Client: How does my starting antibody Fv sit on YmaF from Eubacteriales? The target sequence may cover just one domain.

Target: MNPHIHEYKIDSKTSKGHKHKVKGYTDSMLGINSFHIHFFYGVSSYSNHTHYFSGFTGFPIKTANGHVHKIEDILETNNLHEHLLSGYTYEDIAYINRPKLKGAFI

Starting design: VH: EVQLVESGGGLVQPGGSLRLSCAASGFNFRRYIMSWVRQAPGKGLEWVSLISNFGDVTYYADSVKGRFTISRDNSKNTLYLQMNSLRAEDTAVYYCARMRRLPVPNDEEVWGQGTLVTVSS VL: DIQMTQSPSSLSASVGDRVTITCQASQDINNRLNWYQQKPGKAPKLLIYDATSLQTGVPSRFSGSGSGTDFTFTISSLQPEDIATYYCQQFGNIPWTFGQGTKVEIK

The predicted pose of the binder on its target:
């Protein structure tokens, strides 16, 4: 399997009357083939405060044009509450085609 | 104060089993990827296993794959290592460790004190 | 697996000397490298994370540099309390791997 990354754009679950957007690109794949995962990490969108997030994706889930990964996390507690995160990445992007965006690792 | 405390080490014969526990306190355990690292007497560090926040992803070093099982109970803030079919080369101090979260400035990597496992006839 | 080749395996230096330890990764790991200090009978202590970043509470005489495959750890002025074994560790891919260690002693 070729080196690749995934974009994600996921809204957190609502908590205390609001939610945050979680977006970015994963790190390159960890492991090999059907047992690979990706790091994801960053800072949520601002809503009078932000939350850090950091975690591993689930294992690959095949799609028609590639694969995706499950993202599940609990955004770091801030302002006396936390948000659940549950969603999926977009399909894989070859590492050589990776964008040079803020929030990308390195 | 953030702490990790290992327990369950001891003397065991080859082919035996042990279960290590790592009790976590002072932080939100379920947010952290956890790892076991071992060190044979007089030798370097060897990563053994890791487990994701919710326990749905696990990885093992080839030297222990099929014999060791990492697990966690997030309701009890406890990490486990079930070690079966133990061999003399498994003799080591076993550390549990929590991985630092990348975007969090000054987030600490935390290790326990270690628990000694001796596999000898 | 990514092999980490650490040099030297041991060294002996005087108080006040500059000490340099190197680590070479068998593949590009970007900045996914930590440096640890381990004193006898103690758990390893993280000194440098992400190749160059000094952990809070660690004296400024410790530093790290490099990216990709070649990394350097430096103690600018060796102190008696710096007697320890130092390890690099990569987390650029699983399995995570350590260098063999460098034992640092005072002459």
């Amino acid at each position: 399997m070729n080196p690749h990354i995934h974009e994600y754009k996921i809204d957190s679950k609502t908590s205390k009357g609001h939610k945050h957007k979680v977006k970015g690109y994963t790190d390159s794949m960890l492991g090999i083939n059907s047992f690979h995962i990706h790091f994801f990490y960053g800072v949520s969108s601002y809503s009078n405060h932000t939350h850090y997030f950091s975690g591993f994706t689930g294992f690959p889930i095949k799609t028609a044009n590639g694969h995706v990964h499950k993202i599940e996390d609990i955004l770091e507690t801030n302002n006396l509450h936390e948000h659940l995160l549950s969603g999926y990445t977009y399909e894989d992007i070859a590492y050589i085609n990776r964008p040079k965006l803020k929030g990308a690792f390195i | 104060e953030v702490q990790l405390v290992e327990s369950g080490g001891g003397l065991v014969q080859p082919g035996g089993s042990l279960r290590l526990s790592c009790a976590a306190s002072g932080f939100n355990f379920r947010r952290y990827i956890m790892s076991w690292v071992r060190q044979a007497p007089g030798k370097g560090l060897e990563w053994v296993s890791l487990i994701s926040n919710f326990g749905d992803v696990t990885y093992y070093a080839d030297s222990v794959k099929g014999r060791f099982t990492i697990s966690r109970d997030n309701s009890k803030n406890t990490l486990y290592l079930q070690m079966n079919s133990l061999r003399a080369e498994d003799t080591a101090v076993y550390y549990c460790a929590r991985m630092r979260r990348l975007p969090v400035p000054n987030d600490e990597e935390v290790w326990g004190q270690g628990t000694l496992v001796t596999v000898s006839s | 697996d990514i092999q980490m080749t650490q040099s030297p395996s041991s060294l002996s230096a005087s108080v006040g000397d500059r000490v340099t330890i190197t680590c070479q990764a068998s593949q590009d790991i970007n900045n996914r490298l930590n440096w640890y200090q381990q004193k006898p009978g103690k758990a390893p202590k993280l000194l440098i994370y992400d190749a160059t970043s000094l952990q809070t509470g660690v004296p400024s005489r410790f530093s790290g540099s490099g990216s990709g495959t070649d990394f350097t750890f430096t103690i600018s002025s060796l102190q008696p309390e710096d007697i320890a074994t130092y390890y690099c560790q990569q987390f650029g891919n699983i399995p995570w791997t350590f260098g063999q260690g460098t034992k640092v002693e005072i002459k």

Consultant: The predictions find no reliable placement for it, and it is our first baseline. All structures and binding effects here are computed, not measured. H: and L: mark the antibody's heavy and light chains, each numbered sequentially; unprefixed residues are the target's.

Client: What is your verdict on combining H:p.Leu50Lys and H:p.Asp56His in CDR-H2 with L:p.Asn93Val in CDR-L3?

Consultant: Unfavourable; predicted binding goes down. Neither mutant nor baseline docks convincingly, so no contacts explain it, and no edit can be singled out.

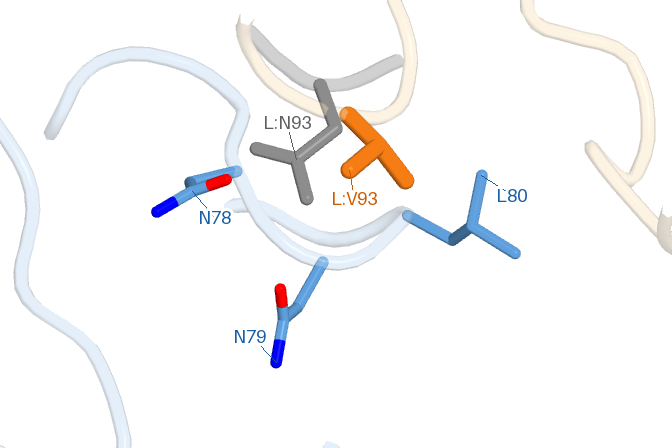
L:p.Asn93Val near target Asn78, Asn79 and Leu80, with the old binder overlaid on the new pose, the old side chain gray, the new one orange and the target blue. Here and below, any dashes link polar atoms that lie close in one sampled model; some don't hold up in repeat predictions, and the text doesn't count them.

Client: How would H:p.Phe54Asn and H:p.Val57Ser in CDR-H2, plus H:p.Pro103Leu in CDR-H3, change the interaction?

Consultant: They are predicted to weaken it. Two hydrophobic side chains turn polar and a proline's rigidity goes, but the placement remains too uncertain to say what matters.

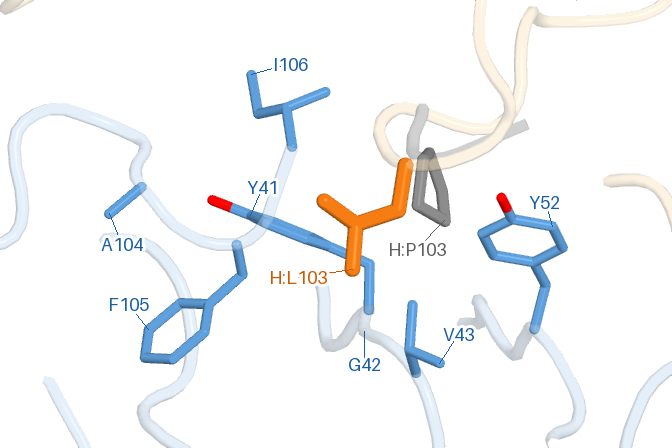
H:p.Pro103Leu beside target Tyr41, Gly42 and Tyr52.

Client: Would H:p.Leu50Glu tighten or loosen the grip?

Consultant: Loosen it, in the prediction. Both mutants with a charge here fare worse, perhaps favouring a nonpolar residue, though neither offers dependable contacts.

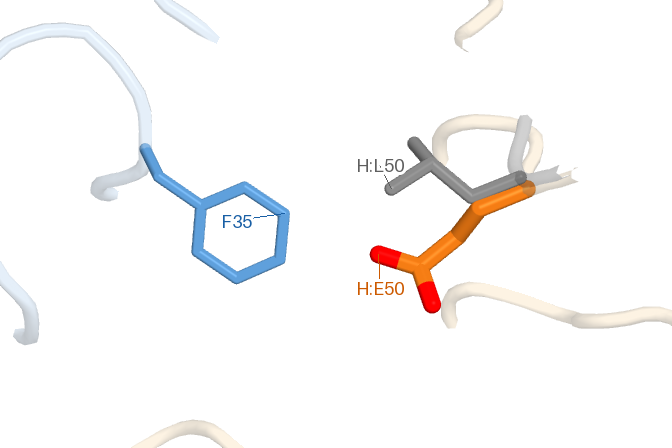
H:p.Leu50Glu near target Phe35, with the old binder overlaid on the new pose.

Client: Does the CDR-L1 mutant L:p.Arg32Val hold on more tightly?

Consultant: Seemingly not; its modelled grip loosens. A long, positive side chain becomes short and nonpolar, but there is still no settled interface to interpret.

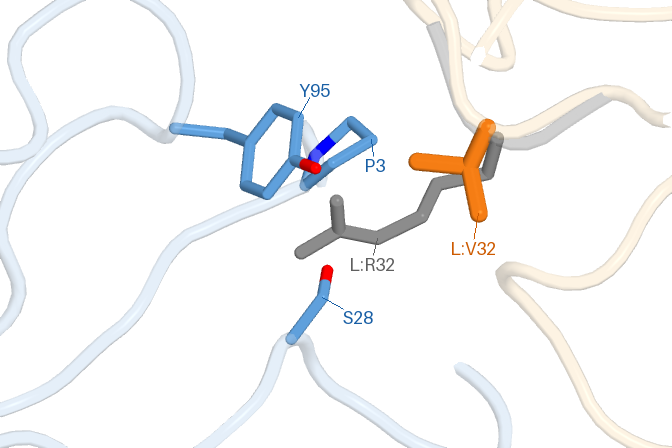
L:p.Arg32Val near target Pro3, Ser28 and Tyr95, with the old binder overlaid on the new pose.

Client: Could L:p.Asn93Ser weaken the interaction, or strengthen it?

Consultant: It is expected to weaken it. Serine is polar too, only shorter, and the uncertain docking leaves the loss unexplained. The starting design remains the baseline.

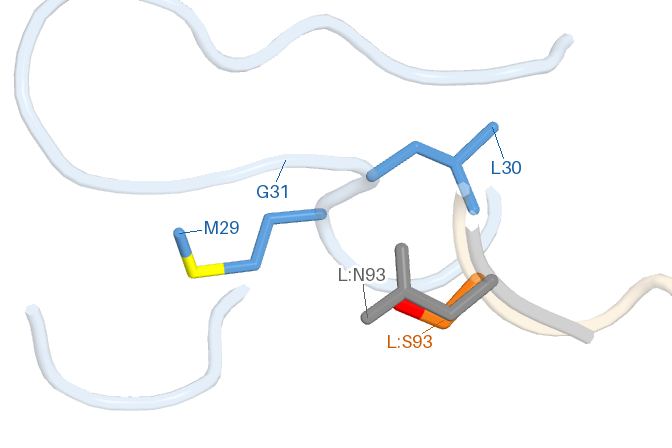
L:p.Asn93Ser beside target Met29, Leu30 and Gly31.

Client: Could H:p.Leu102Met in CDR-H3 boost binding, or reduce it?

Consultant: It boosts predicted binding greatly and becomes the baseline. A well-defined complex now appears: H:Met102 rests against Tyr41, and its backbone hydrogen-bonds to Ser54, both on target strands. A hydrophobic side chain suits an aromatic neighbour, but leucine is hydrophobic too, so the contacts don't explain the size of the jump.

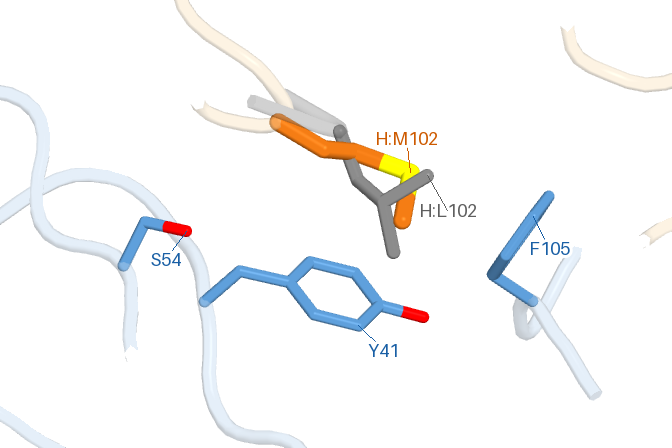
H:p.Leu102Met beside target Tyr41 and Ser54.

Client: What verdict would you give H:p.Phe54Lys?

Consultant: Very unfavourable; predicted binding falls sharply. The phenylalanine lies against Glu72 and Asp73, and with lysine the complex loses its defined placement. Those acids might seem to invite a positive charge, but the ring's broad surface apparently matters more.

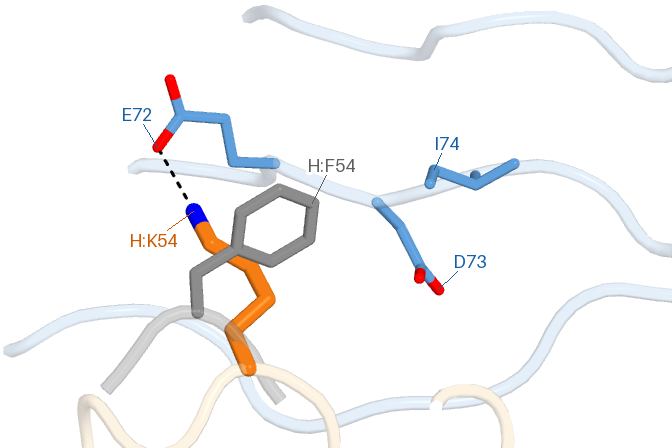
H:p.Phe54Lys beside target Glu72, Asp73 and Ile74.

Client: How would H:p.Arg30Thr in CDR-H1, H:p.Tyr59Phe in CDR-H2 and L:p.Gly92Leu in CDR-L3 together change the interaction?

Consultant: They are predicted to weaken it greatly. In the baseline, H:Arg30 leans on Ile74, H:Tyr59 meets Ile37 and hydrogen-bonds to the Phe35 backbone, and L:Gly92 grazes Leu30. The mutant has no trustworthy placement. Losing the tyrosine hydroxyl may contribute, but the edits can't be separated.

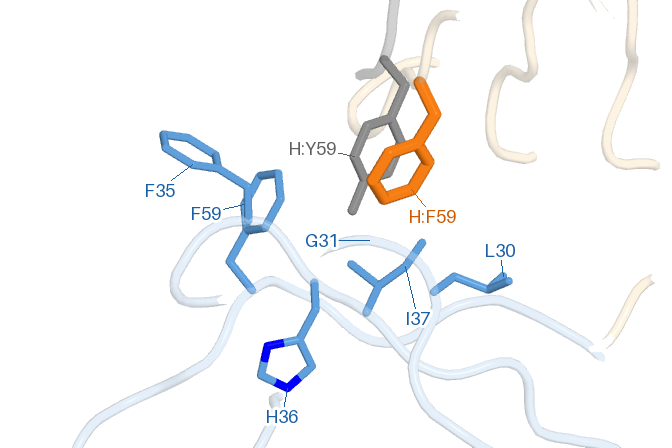
H:p.Tyr59Phe beside target Phe35, Ile37 and Phe59.

Client: Would H:p.Arg31Ser in CDR-H1 tighten or loosen the grip?

Consultant: The model has it loosening. The arginine forms salt bridges with Glu76 and Glu82 and hydrogen-bonds to the backbone of Ile74 and Leu75. Serine only brushes Ser54 and Ile74, and H:Arg101 also loses its salt bridge to Asp73. This acidic patch seems to need arginine's reach and charge.

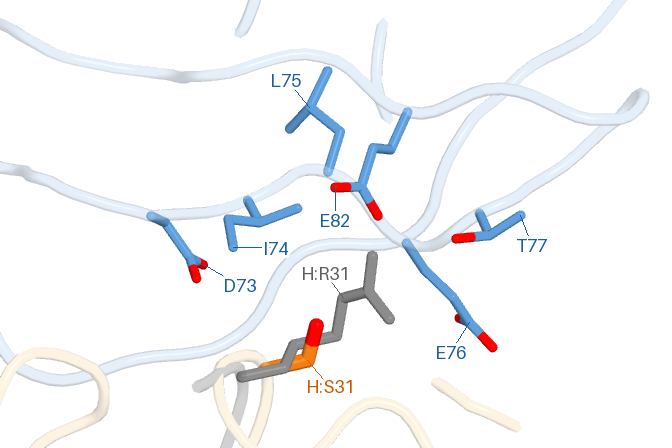
H:p.Arg31Ser beside target Ile74, Leu75, Glu76 and Glu82.

Client: Does the H:p.Pro103Gly mutant hold on more tightly?

Consultant: Seemingly yes; predicted binding improves, making it the baseline. Proline presses against Tyr41, Gly42 and Tyr52, whereas glycine just skims the two tyrosines. Next door, however, H:Met102 gains contact with Phe39, while H:Met99 gives it up. A smaller, more flexible residue may let CDR-H3 settle better.

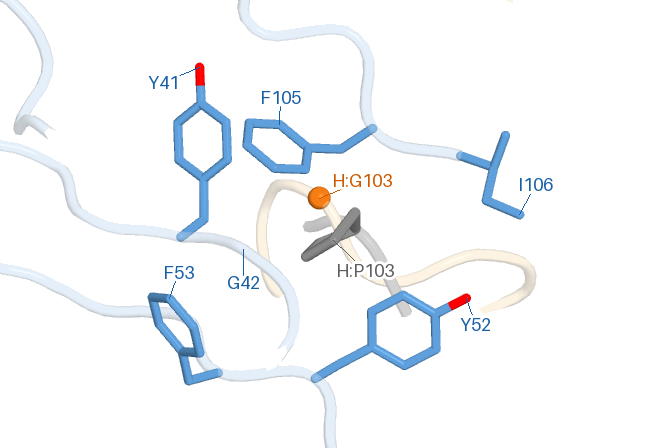
H:p.Pro103Gly beside target Tyr41, Gly42 and Tyr52.

Client: Could H:p.Phe54Arg weaken the interaction, or strengthen it?

Consultant: It likely weakens it, by the predictions. Arginine keeps the contact with Glu72 and adds a salt bridge to it, while H:Tyr59 loses touch with Phe59. As with lysine, a matching charge apparently cannot replace the aromatic ring.

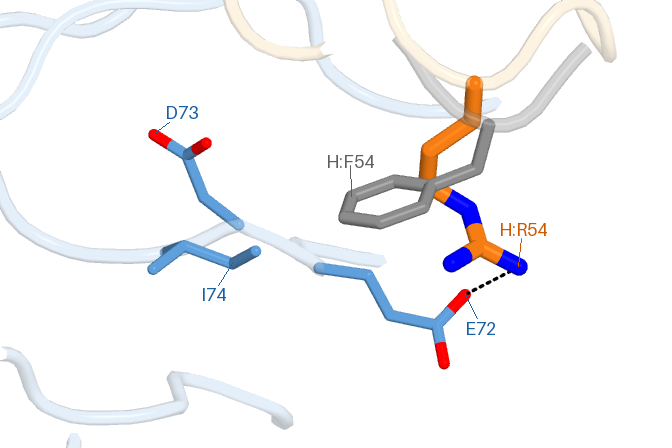
H:p.Phe54Arg beside target Glu72, Asp73 and Ile74.

Client: Could H:p.Gly103Leu boost binding, or reduce it?

Consultant: Predicted binding drops, even though leucine sits against Tyr41 more fully than glycine does. Glycine outperforms both proline and leucine, which suggests that room or backbone freedom counts for more here than extra contact.

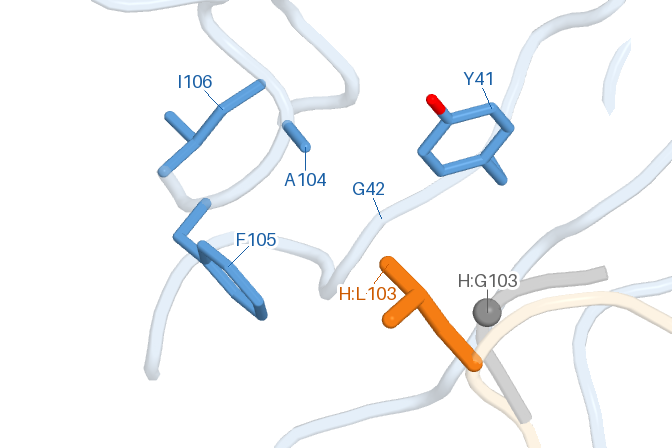
H:p.Gly103Leu beside target Tyr41 and Gly42.

Client: What is your verdict on H:p.Pro105Ala in CDR-H3?

Consultant: Strongly unfavourable; computed binding goes far down. The proline nestles against Tyr52, while alanine makes no lasting contact with the target. Proline rings stack well on aromatics, and this one may also hold the loop in shape.

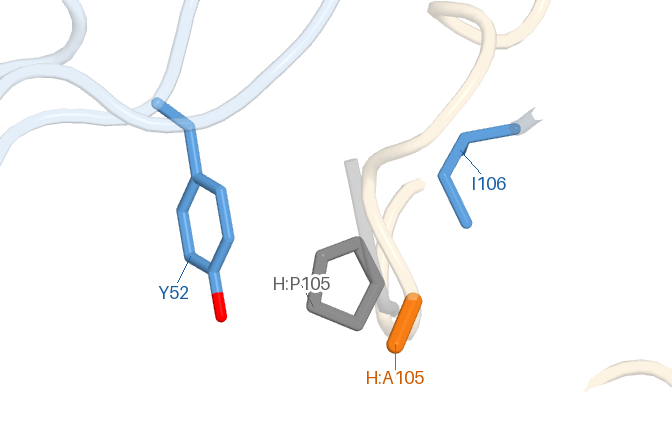
H:p.Pro105Ala beside target Tyr52 and Ile106.

Client: How would H:p.Ser52Asn in CDR-H2, H:p.Met102Ile and L:p.Arg32Lys together change the interaction?

Consultant: They are predicted to strengthen it, and all three enter the baseline. Neither serine nor asparagine at H:52 touches the target consistently. H:Ile102 keeps methionine's contacts with Phe39 and Tyr41 and the backbone hydrogen bond to Ser54. L:Lys32 retains the salt bridge to Asp27 and trades a hydrogen bond with Tyr41 for contact with Phe39. Closer packing around Phe39 could help, but no single edit can take the credit.

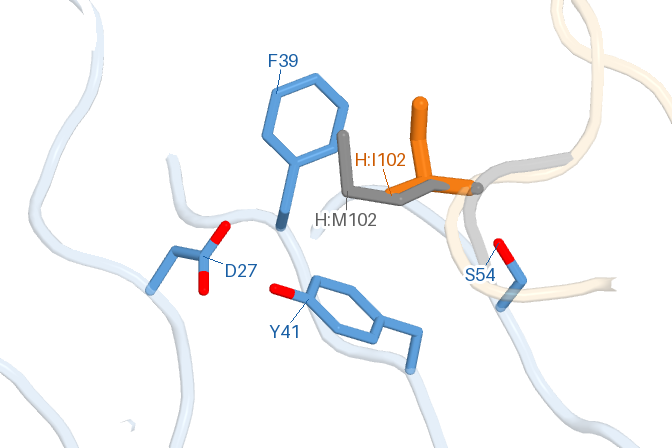
H:p.Met102Ile beside target Phe39, Tyr41 and Ser54.

Client: Would L:p.Lys32Arg, with L:p.Phe91Met and L:p.Gly92Tyr in CDR-L3, tighten or loosen the grip?

Consultant: Loosen it greatly, in the prediction, so the baseline stays. L:Arg32 still pairs with Asp27, but positions L:32 and L:91 both let go of Phe39. L:Met91 only grazes Leu30, as does L:92 before and after. Uncovering Phe39 is a plausible cause, though the blame can't be divided among the edits.

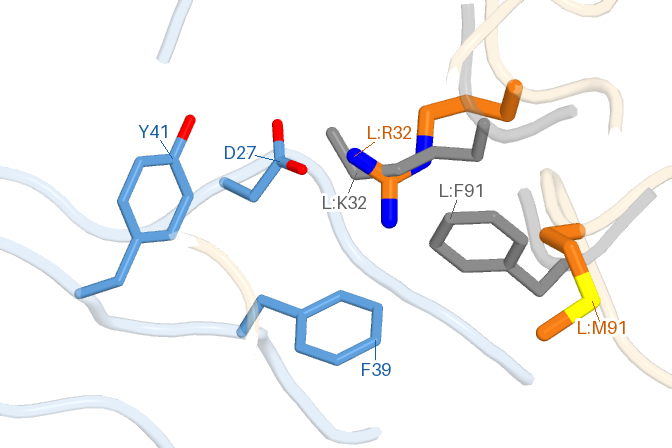
L:p.Lys32Arg and L:p.Phe91Met beside target Asp27, Phe39 and Tyr41.

Client: Which design comes out best overall?

Consultant: The one carrying H:p.Ser52Asn, H:p.Leu102Ile, H:p.Pro103Gly and L:p.Arg32Lys relative to the start. Its predicted binding is far better, and its interface is modelled with confidence.

Final design: VH: EVQLVESGGGLVQPGGSLRLSCAASGFNFRRYIMSWVRQAPGKGLEWVSLINNFGDVTYYADSVKGRFTISRDNSKNTLYLQMNSLRAEDTAVYYCARMRRIGVPNDEEVWGQGTLVTVSS VL: DIQMTQSPSSLSASVGDRVTITCQASQDINNKLNWYQQKPGKAPKLLIYDATSLQTGVPSRFSGSGSGTDFTFTISSLQPEDIATYYCQQFGNIPWTFGQGTKVEIK

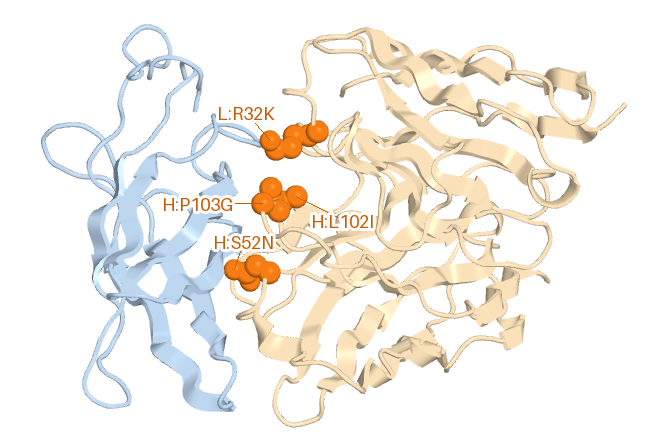
The final complex, with the target pale blue, the binder pale orange and side chains that differ from the start as orange spheres.

Client: So what does this target want from a binder?

Consultant: The predictions favour hydrophobic cover for its aromatic strand residues. Methionine or isoleucine at H:102 meets Phe39 and Tyr41, and proline at H:105 meets Tyr52, with glycine between them at H:103. H:Met99 and L:Phe91 also cover Phe39, and H:Ile33, H:Leu50 and L:Trp96 gather around Phe56, though none of these is tested alone in a defined complex.

Around that core, they favour arginine at H:31 for Glu76 and phenylalanine at H:54 along Glu72 to Ile74. The best model also pairs H:Arg30 with Glu82, H:Arg101 with Asp73 and L:Lys32 with Asp27, and lets the H:Tyr59 hydroxyl reach the Phe35 backbone.

They argue against a positive charge at H:54, bulk at H:103, shortening H:Arg31 and replacing H:Pro105 with alanine, and more tentatively against charging H:50 or stripping contacts from Phe39.